# Antibody Fv variants against an ATPase

Target ATPase sequence: MTKVAVLGEPIRTAGYGLAGITLLAATTAEEVRRQWRELPADVGIVLLTPAAAEALGPLDISQVLTVVLPP

Starting Fv, numbered sequentially along each chain: VH: QVQLQQSGPRLVRPSQTLSLTCAISGDSVSSSDLRWSWIRQSPSRGLEWLGRTLYEGRWANDYAVSVKSRITVNPDTSRNQFTLQLNSVTPEDTALYYCARSPIIGRRLVWALDYWGQGTLVTVSS VL: QSALTQPASVSGSPGQSITISCTGTSSDGIAWADVSWYQQHPDKAPKVLLYEVSKRASGVSSRFSGSKSGNTASLTISGLQAEDQADYHCSSRTNDKKFVFGGGTKLTVL

Predicted starting complex, target first:
């Protein structure tokens, strides 16, 4: 069963926890990259805040689907 | 070939600071593809992860709640090693201490410890 | 208390299969897809056998296999041999990026 996570600054991501979405808090580019590399093995979909998407930059689409959240 | 070689004193007095060193060969302590941990083992508590250090554009640490107020794990890039410092020890800190590595495989960190140091038995006693 | 519970001991005869369990609760925040297993012989450091539930580390015999269901992970050793007599540890990560270990299981080969 593929799980969903949200990655980005806590003020934008906190509400997603009620939907069973894994919260991955990160406020700096370094924290975003660390969260990305340390994704749980069963996460297949990641919702990104705009700041998190910028920090990751161009992504090679592979086994993980991403969606950038609106500003 | 990756090797983790531990060093440090085997006897520490209560209230003092326990300090251990893990020297790395075959890898770089500053590799963003690796994480560096300390673990201890005692008959009463089994294996107990203490903390890690890692580099992702800057250094970061994660520590076990049980030791968070007393522990520091520091990298030393010039000597390619990392250290454990545990303050204010008591006899309950007597254990066999290990350093160990976690790798990134593909795009994800493997939550396993694939290389271990040889172990250092530290006794905390008067 | 360990967040991961293992039986204290398990025994089997040469040639048999045995299974060691690693169990937590839903409140423990365990990432069950990230479970790993270690073998530890006396006076030796642990050696990783499996990671991500069922993936074998390099050089590990196919006699070692792993699975998960709910809040339980399992290590199965088939074709039991004398050298399999050792302690076995499970571990995983918590949601807040800490390693946790099970209490360990002593396997005796009779």
């Amino acid at each position: 069963m593929t799980k969903v996570a949200v990655l980005g600054e806590p003020i934008r991501t906190a509400g997603y926890g009620l939907a069973g979405i894994t919260l991955l808090a990160a406020t700096t580019a370094e924290e975003v990259r660390r969260q990305w590399r340390e994704l749980p093995a069963d996460v297949g979909i990641v919702l990104l805040t705009p700041a998190a998407a910028e920090a990751l930059g161009p992504l090679d689409i592979s086994q993980v689907l991403t969606v950038v959240l609106p500003p | 070939q990756v090797q983790l070689q531990q060093s440090g004193p085997r006897l520490v007095r209560p209230s003092q600071t326990l300090s251990l060193t893990c020297a790395i060969s075959g890898d770089s302590v500053s590799s963003s593809d690796l994480r560096w941990s300390w673990i201890r083992q005692s008959p009463s508590r089994g294996l107990e992860w203490l903390g890690r250090t890692l580099y992702e554009g800057r250094w970061a640490n994660d520590y076990a709640v049980s030791v968070k107020s007393r522990i520091t794990v520091n990298p030393d890039t010039s000597r390619n090693q990392f250290t454990l410092q545990l303050n204010s020890v008591t006899p309950e800190d007597t254990a066999l201490y290990y350093c160990a590595r976690s790798p990134i495989i593909g795009r994800r960190l493997v939550w396993a410890l694939d290389y271990w140091g040889q172990g250092t038995l530290v006794t905390v006693s008067s | 208390q360990s967040a991961l519970t293992q039986p204290a001991s398990v025994s089997g005869s040469p040639g048999q299969s045995i299974t060691i369990s690693c169990t937590g609760t839903s409140s423990d925040g365990i990432a069950w897809a990230d479970v790993s297993w270690y073998q530890q012989h006396p006076d030796k450091a642990p050696k990783v056998l499996l990671y991500e539930v069922s993936k074998r580390a390099s050089g590990v015999s196919s006699r070692f296999s792993g699975s998960k269901s709910g809040n339980t992970a399992s290590l199965t050793i088939s074709g039991l041999q004398a050298e399999d007599q050792a302690d076995y540890h499970c571990s995983s990560r918590t949601n807040d990026k800490k390693f946790v270990f099970g209490g360990g299981t002593k396997l005796t080969v009779l």

All structures and binding outcomes described here were computed predictions, not measurements.

## Trial 1: heavy D to E at position 33, light A to N at position 31

This pair of replacements gave a predicted tighter binder than the starting design, the first reference. In CDR-H1, heavy E33 kept the salt bridge that aspartate had made with target R37. In CDR-L1, light A31 had made no steady contact, whereas N31 grazed target P40 and D42. The trial did not separate their contributions, and both were carried forward.

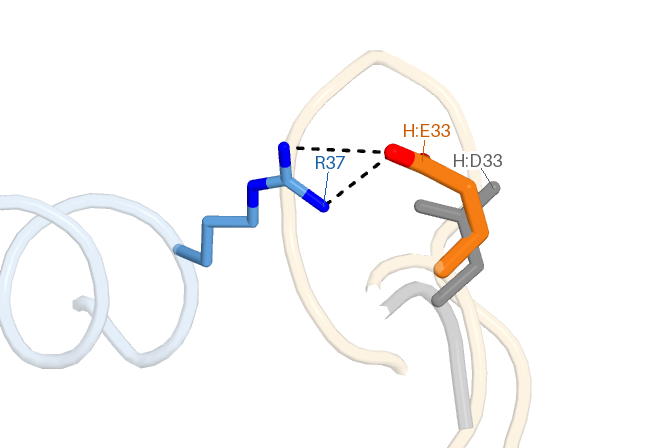
Heavy D to E at position 33, with the old side chain gray, the new one orange and target R37 blue. Each close-up shows one of several predicted models, with close polar atoms joined by dashes; a bond that most other predictions lack is treated as absent in the text.

## Trial 2: heavy R to S at position 52, heavy R to W at position 108

With these replacements included, the binder was predicted to fall far short of the reference. Heavy R52 in CDR-H2 had formed a salt bridge with target E38, despite lying near the positive target R34. Heavy R108 in CDR-H3 had rested against target L39 and A41. The variant could not be placed reliably, so the lost charges and the bulky indole remained only possible causes. Neither replacement was kept.

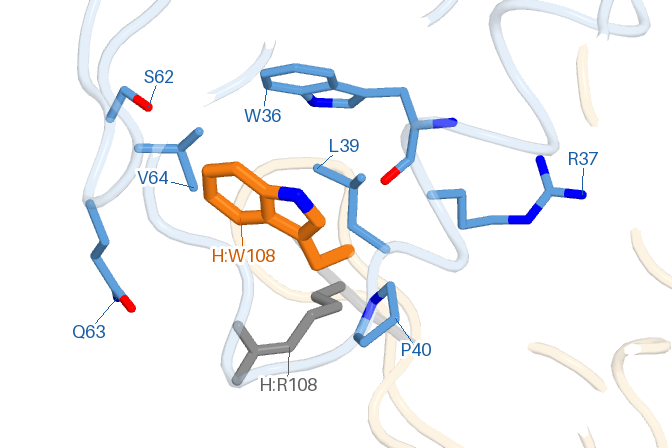
Heavy R to W at position 108, with target residues including W36, L39, P40 and V64.

## Trial 3: heavy R to K at position 58

In the heavy K58 mutant, predicted binding was preserved. This CDR-H2 residue exchanged a salt bridge with target E31 for packing against target E30, suggesting that the bridge added little or was compensated. The reference kept arginine.

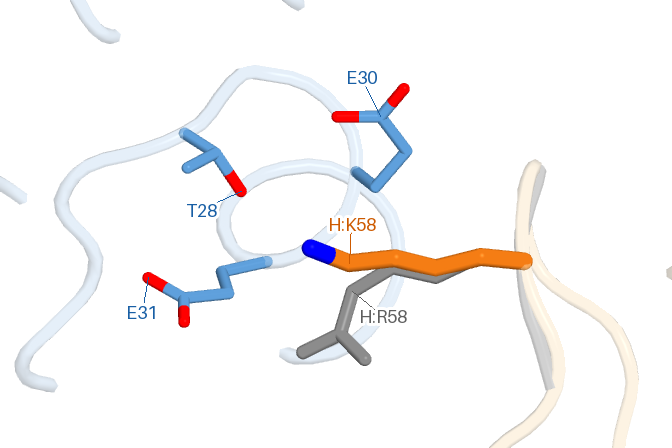
Heavy R to K at position 58, with target T28, E30 and E31.

## Trial 4: heavy R to H at position 107

Histidine was evaluated at heavy position 107, and the resulting binder was predicted to be tighter than the reference. The CDR-H3 arginine had formed a salt bridge with target D60, whereas histidine lay against the nonpolar target I61 and V64. Exposed charge pairs compete with water, which may explain why this one was dispensable. Heavy H107 was carried forward.

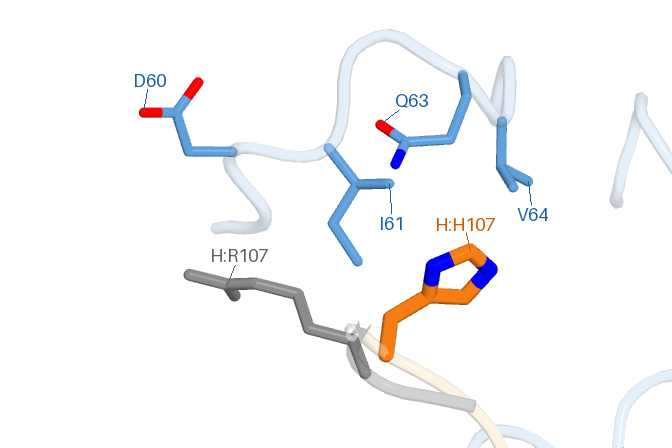
Heavy R to H at position 107, with target D60, I61, Q63 and V64.

## Trial 5: heavy L to Q at position 54, heavy L to H at position 109

With both leucines replaced, the binder was expected to underperform the reference by a wide margin. Heavy L54 in CDR-H2 had packed against target R34. Heavy L109 in CDR-H3 had lain against target E38 and shared a backbone hydrogen bond with target R37. Polar side chains may have covered the carbon stems of those residues less well, but no dependable pose showed this. Both leucines stayed.

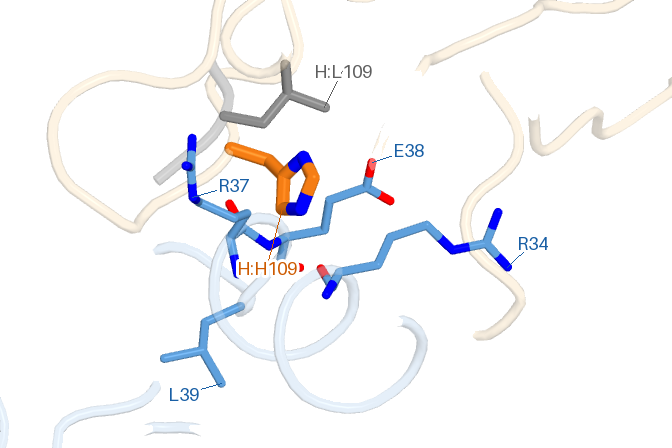
Heavy L to H at position 109, overlaid on the earlier design's pose, with target R34, R37, E38 and L39.

## Trial 6: heavy R to K at position 58

The heavy K58 mutant, now alongside heavy H107, again preserved predicted binding. In this reference arginine packed against target E30, which lysine only brushed. That contact appeared to matter little, and the reference was unchanged.

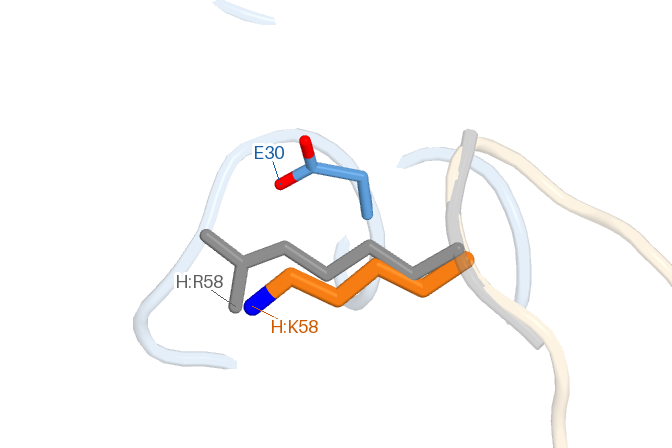
Heavy R to K at position 58, with target E30.

## Trial 7: heavy E to D at position 33

A return to heavy D33 was evaluated, and the binder was modelled as about as tight as the reference. Either acid formed the salt bridge with target R37, despite their different lengths. This pointed to light N31 as the likelier source of the gain in trial 1, although the background had since changed. Heavy E33 stayed.

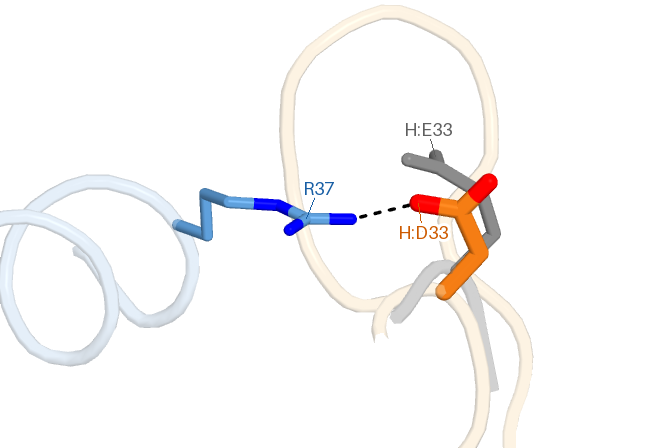
Heavy E to D at position 33, with target R37.

## Trial 8: heavy L to R at position 54

With heavy R54 included, the binder was predicted to trail far behind the reference. Like leucine, arginine packed against target R34, but it placed a positive charge beside another. Heavy R35 and R52 lost their salt bridges with target E38, and heavy E56 lost its packing against target R33. Heavy R35 also came near the positive target R37, while heavy H107 gained contact with target W36. Repulsion or extra length probably disturbed the surrounding charge network. Leucine was retained.

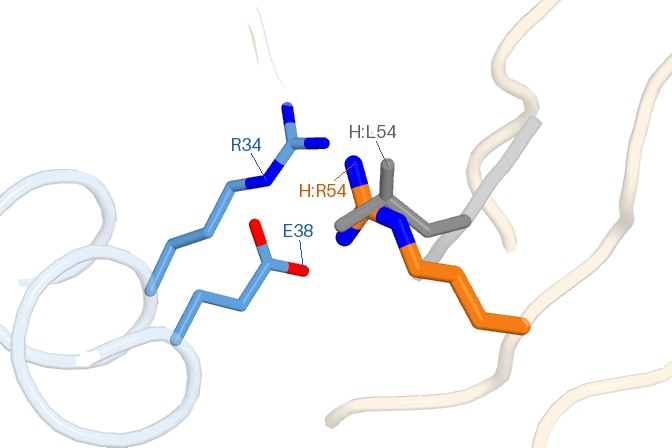
Heavy L to R at position 54, with target R34 and E38.

## Trial 9: light K to N at position 97

In the light N97 mutant, computed binding was about unchanged. The CDR-L3 lysine had hydrogen-bonded to target Q35 and met target E38 through packing and a salt bridge, whereas asparagine only skimmed them. Removing a positive charge near target R34 may have offset those losses. The reference kept lysine.

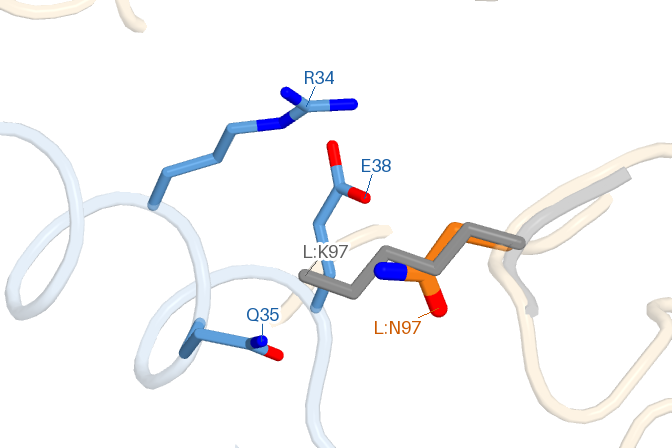
Light K to N at position 97, with target R34, Q35 and E38.

## Trial 10: heavy R to K at position 108

Lysine was evaluated at heavy position 108, and the result was a predicted looser binder than the reference. Arginine had packed against target A41, while lysine made only glancing contact with target W36, R37, L39 and A41. Packing was also lost between heavy R58 and target E30, and between heavy H107 and target V64. Since the charge was conserved, arginine's reach or flat guanidinium group probably mattered. It was retained.

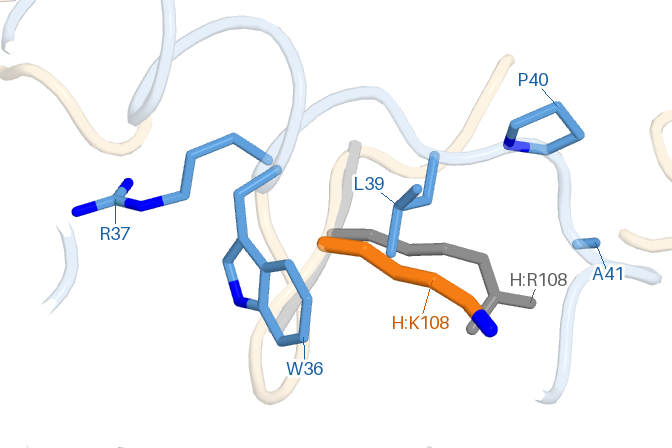
Heavy R to K at position 108, with target W36, R37, L39, P40 and A41.

## Trial 11: heavy E to D at position 33, heavy R to K at position 58

With these replacements combined, the binder was predicted to track the reference closely. Heavy D33 maintained the salt bridge with target R37, and heavy K58 maintained the packing against target E30. They were neutral together, as they had been separately, and neither was adopted.

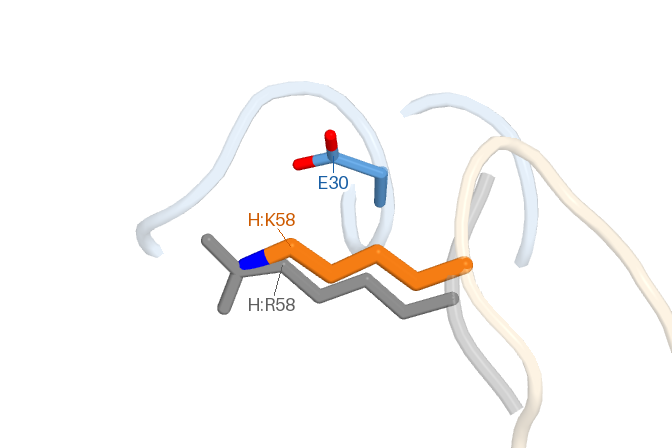
Heavy R to K at position 58, shown with target E30.

## Trial 12: heavy H to G at position 107, light N to E at position 31

In this double mutant, predicted binding was enhanced. Heavy G107 gave up histidine's packing against target I61 and V64 and only brushed target R37, D60 and I61. However, heavy G106 gained a backbone-to-backbone hydrogen bond with target S62, and heavy R108 gained packing against target I61. Glycine's flexibility may have let the loop settle closer.

Light E31 traded asparagine's hydrogen bond with target D42 for packing against target P40, bringing its negative charge near that aspartate. Neither replacement was tested alone, and both were carried forward.

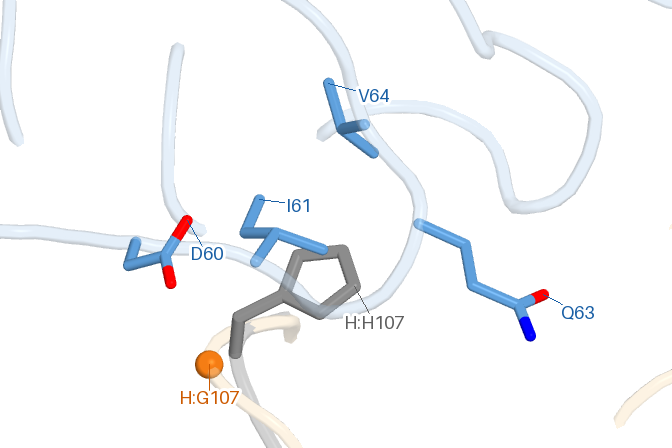
Heavy H to G at position 107, with target D60, I61, Q63 and V64.

## Trial 13: light A to K at position 33

Light K33 was evaluated, and the binder was predicted to be far looser than the reference. The CDR-L1 alanine had sat against target A41 and D42, and lysine kept only the latter contact. Light E31 also lost its packing against target P40, as did light E52 against target A41. The longer side chain probably pushed this target loop away, and it formed no salt bridge in return. Alanine stayed.

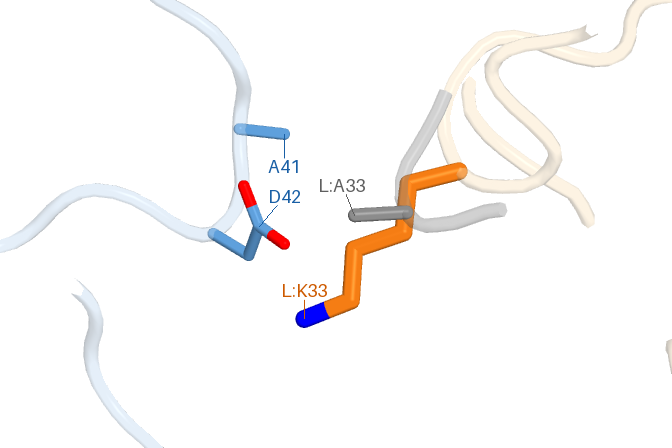
Light A to K at position 33, with target A41 and D42.

## Trial 14: heavy E to D at position 33, heavy L to Y at position 109

With this pair included, the binder was expected to fall well below the reference. No reliable pose showed what became of the heavy E33 salt bridge with target R37, or of the heavy L109 contacts with target R37 and E38. Heavy D33 had been tolerated before, so tyrosine was the likelier cause of the large drop, perhaps through crowding. Neither replacement was kept.

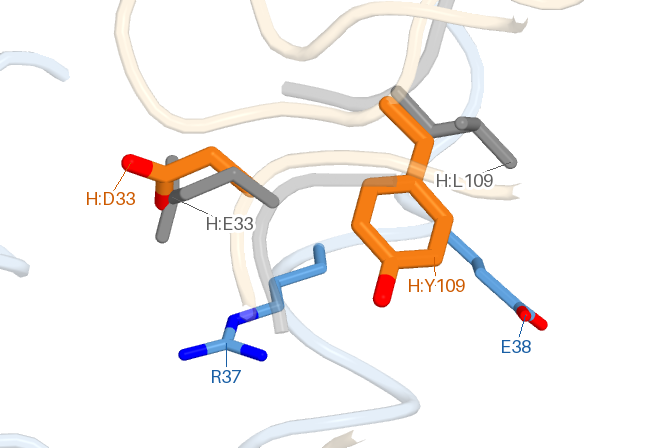
Heavy L to Y at position 109 and heavy E to D at position 33, with target R37 and E38.

## Trial 15: heavy E to Q at position 56, light A to Y at position 33

In this double mutant, predicted binding was greatly diminished. Heavy E56 in CDR-H2 had packed against target R33 and R34 and formed a salt bridge with target R37, which neutral glutamine could not reproduce. Tyrosine added bulk where light A33 had met target A41 and D42. Either could have been responsible, and the variant's placement was too uncertain to tell. The reference was unchanged.

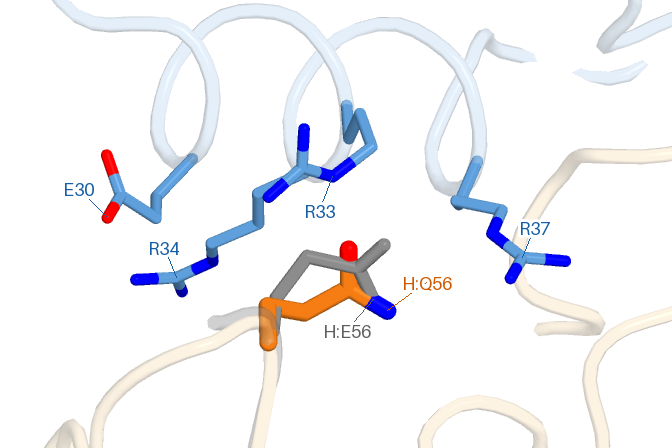
Heavy E to Q at position 56, overlaid on the earlier design's pose, with target E30, R33, R34 and R37.

## Trial 16: heavy L to Y at position 54

Tyrosine was evaluated at heavy position 54, and the binder was modelled as far looser than the reference. Leucine had rested against target R34, whereas the variant had no trustworthy pose. Since tyrosine added no charge, the result suggested that size and shape also mattered here. Leucine stayed.

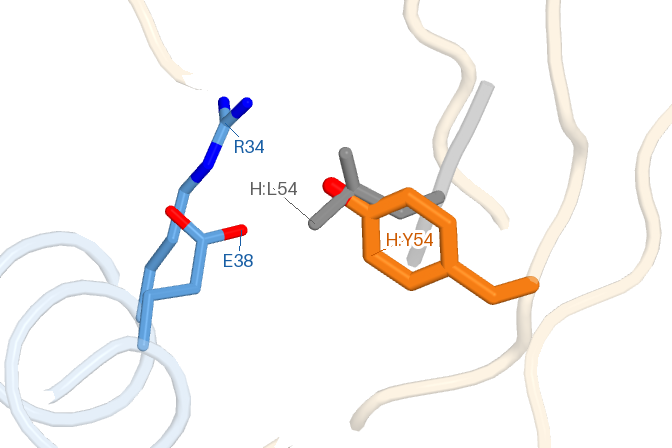
Heavy L to Y at position 54, with target R34 and E38.

## Final design

The best design overall was the reference from trial 12: VH: QVQLQQSGPRLVRPSQTLSLTCAISGDSVSSSELRWSWIRQSPSRGLEWLGRTLYEGRWANDYAVSVKSRITVNPDTSRNQFTLQLNSVTPEDTALYYCARSPIIGGRLVWALDYWGQGTLVTVSS VL: QSALTQPASVSGSPGQSITISCTGTSSDGIEWADVSWYQQHPDKAPKVLLYEVSKRASGVSSRFSGSKSGNTASLTISGLQAEDQADYHCSSRTNDKKFVFGGGTKLTVL

Relative to the start, it carried heavy D to E at position 33, heavy R to G at position 107 and light A to E at position 31. It was predicted to bind far better than the start, with moderate confidence in the modelled interface.

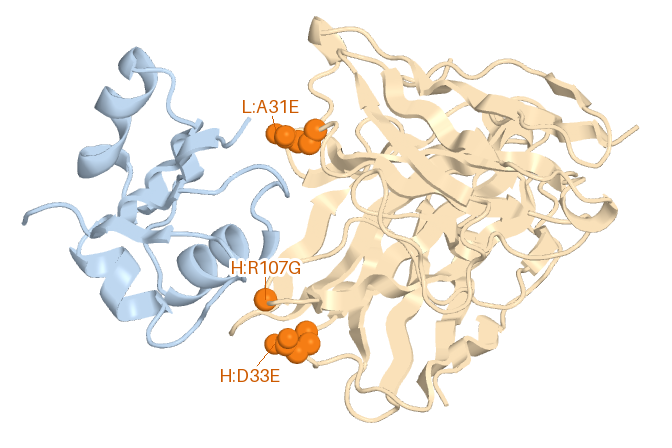
The final complex, with the target pale blue, the binder pale orange and side chains that differ from the start as orange spheres.

## What the predictions favored

The predictions favored complementary charges around target helix residues R34, R37 and E38. Heavy E56 and either acid at heavy position 33 paired with target R37, heavy D62 with target R34, and heavy R35 and R52 with target E38. Heavy L54, I104, L109 and W111 supplied nonpolar packing on the same helix. Several of these roles rested on modelled contacts alone.

Against the target loops, the favored residues were arginine at heavy position 108 and a small alanine at light position 33. Histidine outperformed arginine at heavy position 107, and glycine there did better still when paired with light E31. Heavy position 58 tolerated lysine, and light position 97 tolerated asparagine.

The predictions argued against arginine or tyrosine at heavy position 54, and against lysine at light position 33 or heavy position 108. Rings at heavy positions 108 and 109 and loss of charge at heavy positions 52 and 56 also looked unfavorable, although these were tested only alongside other replacements.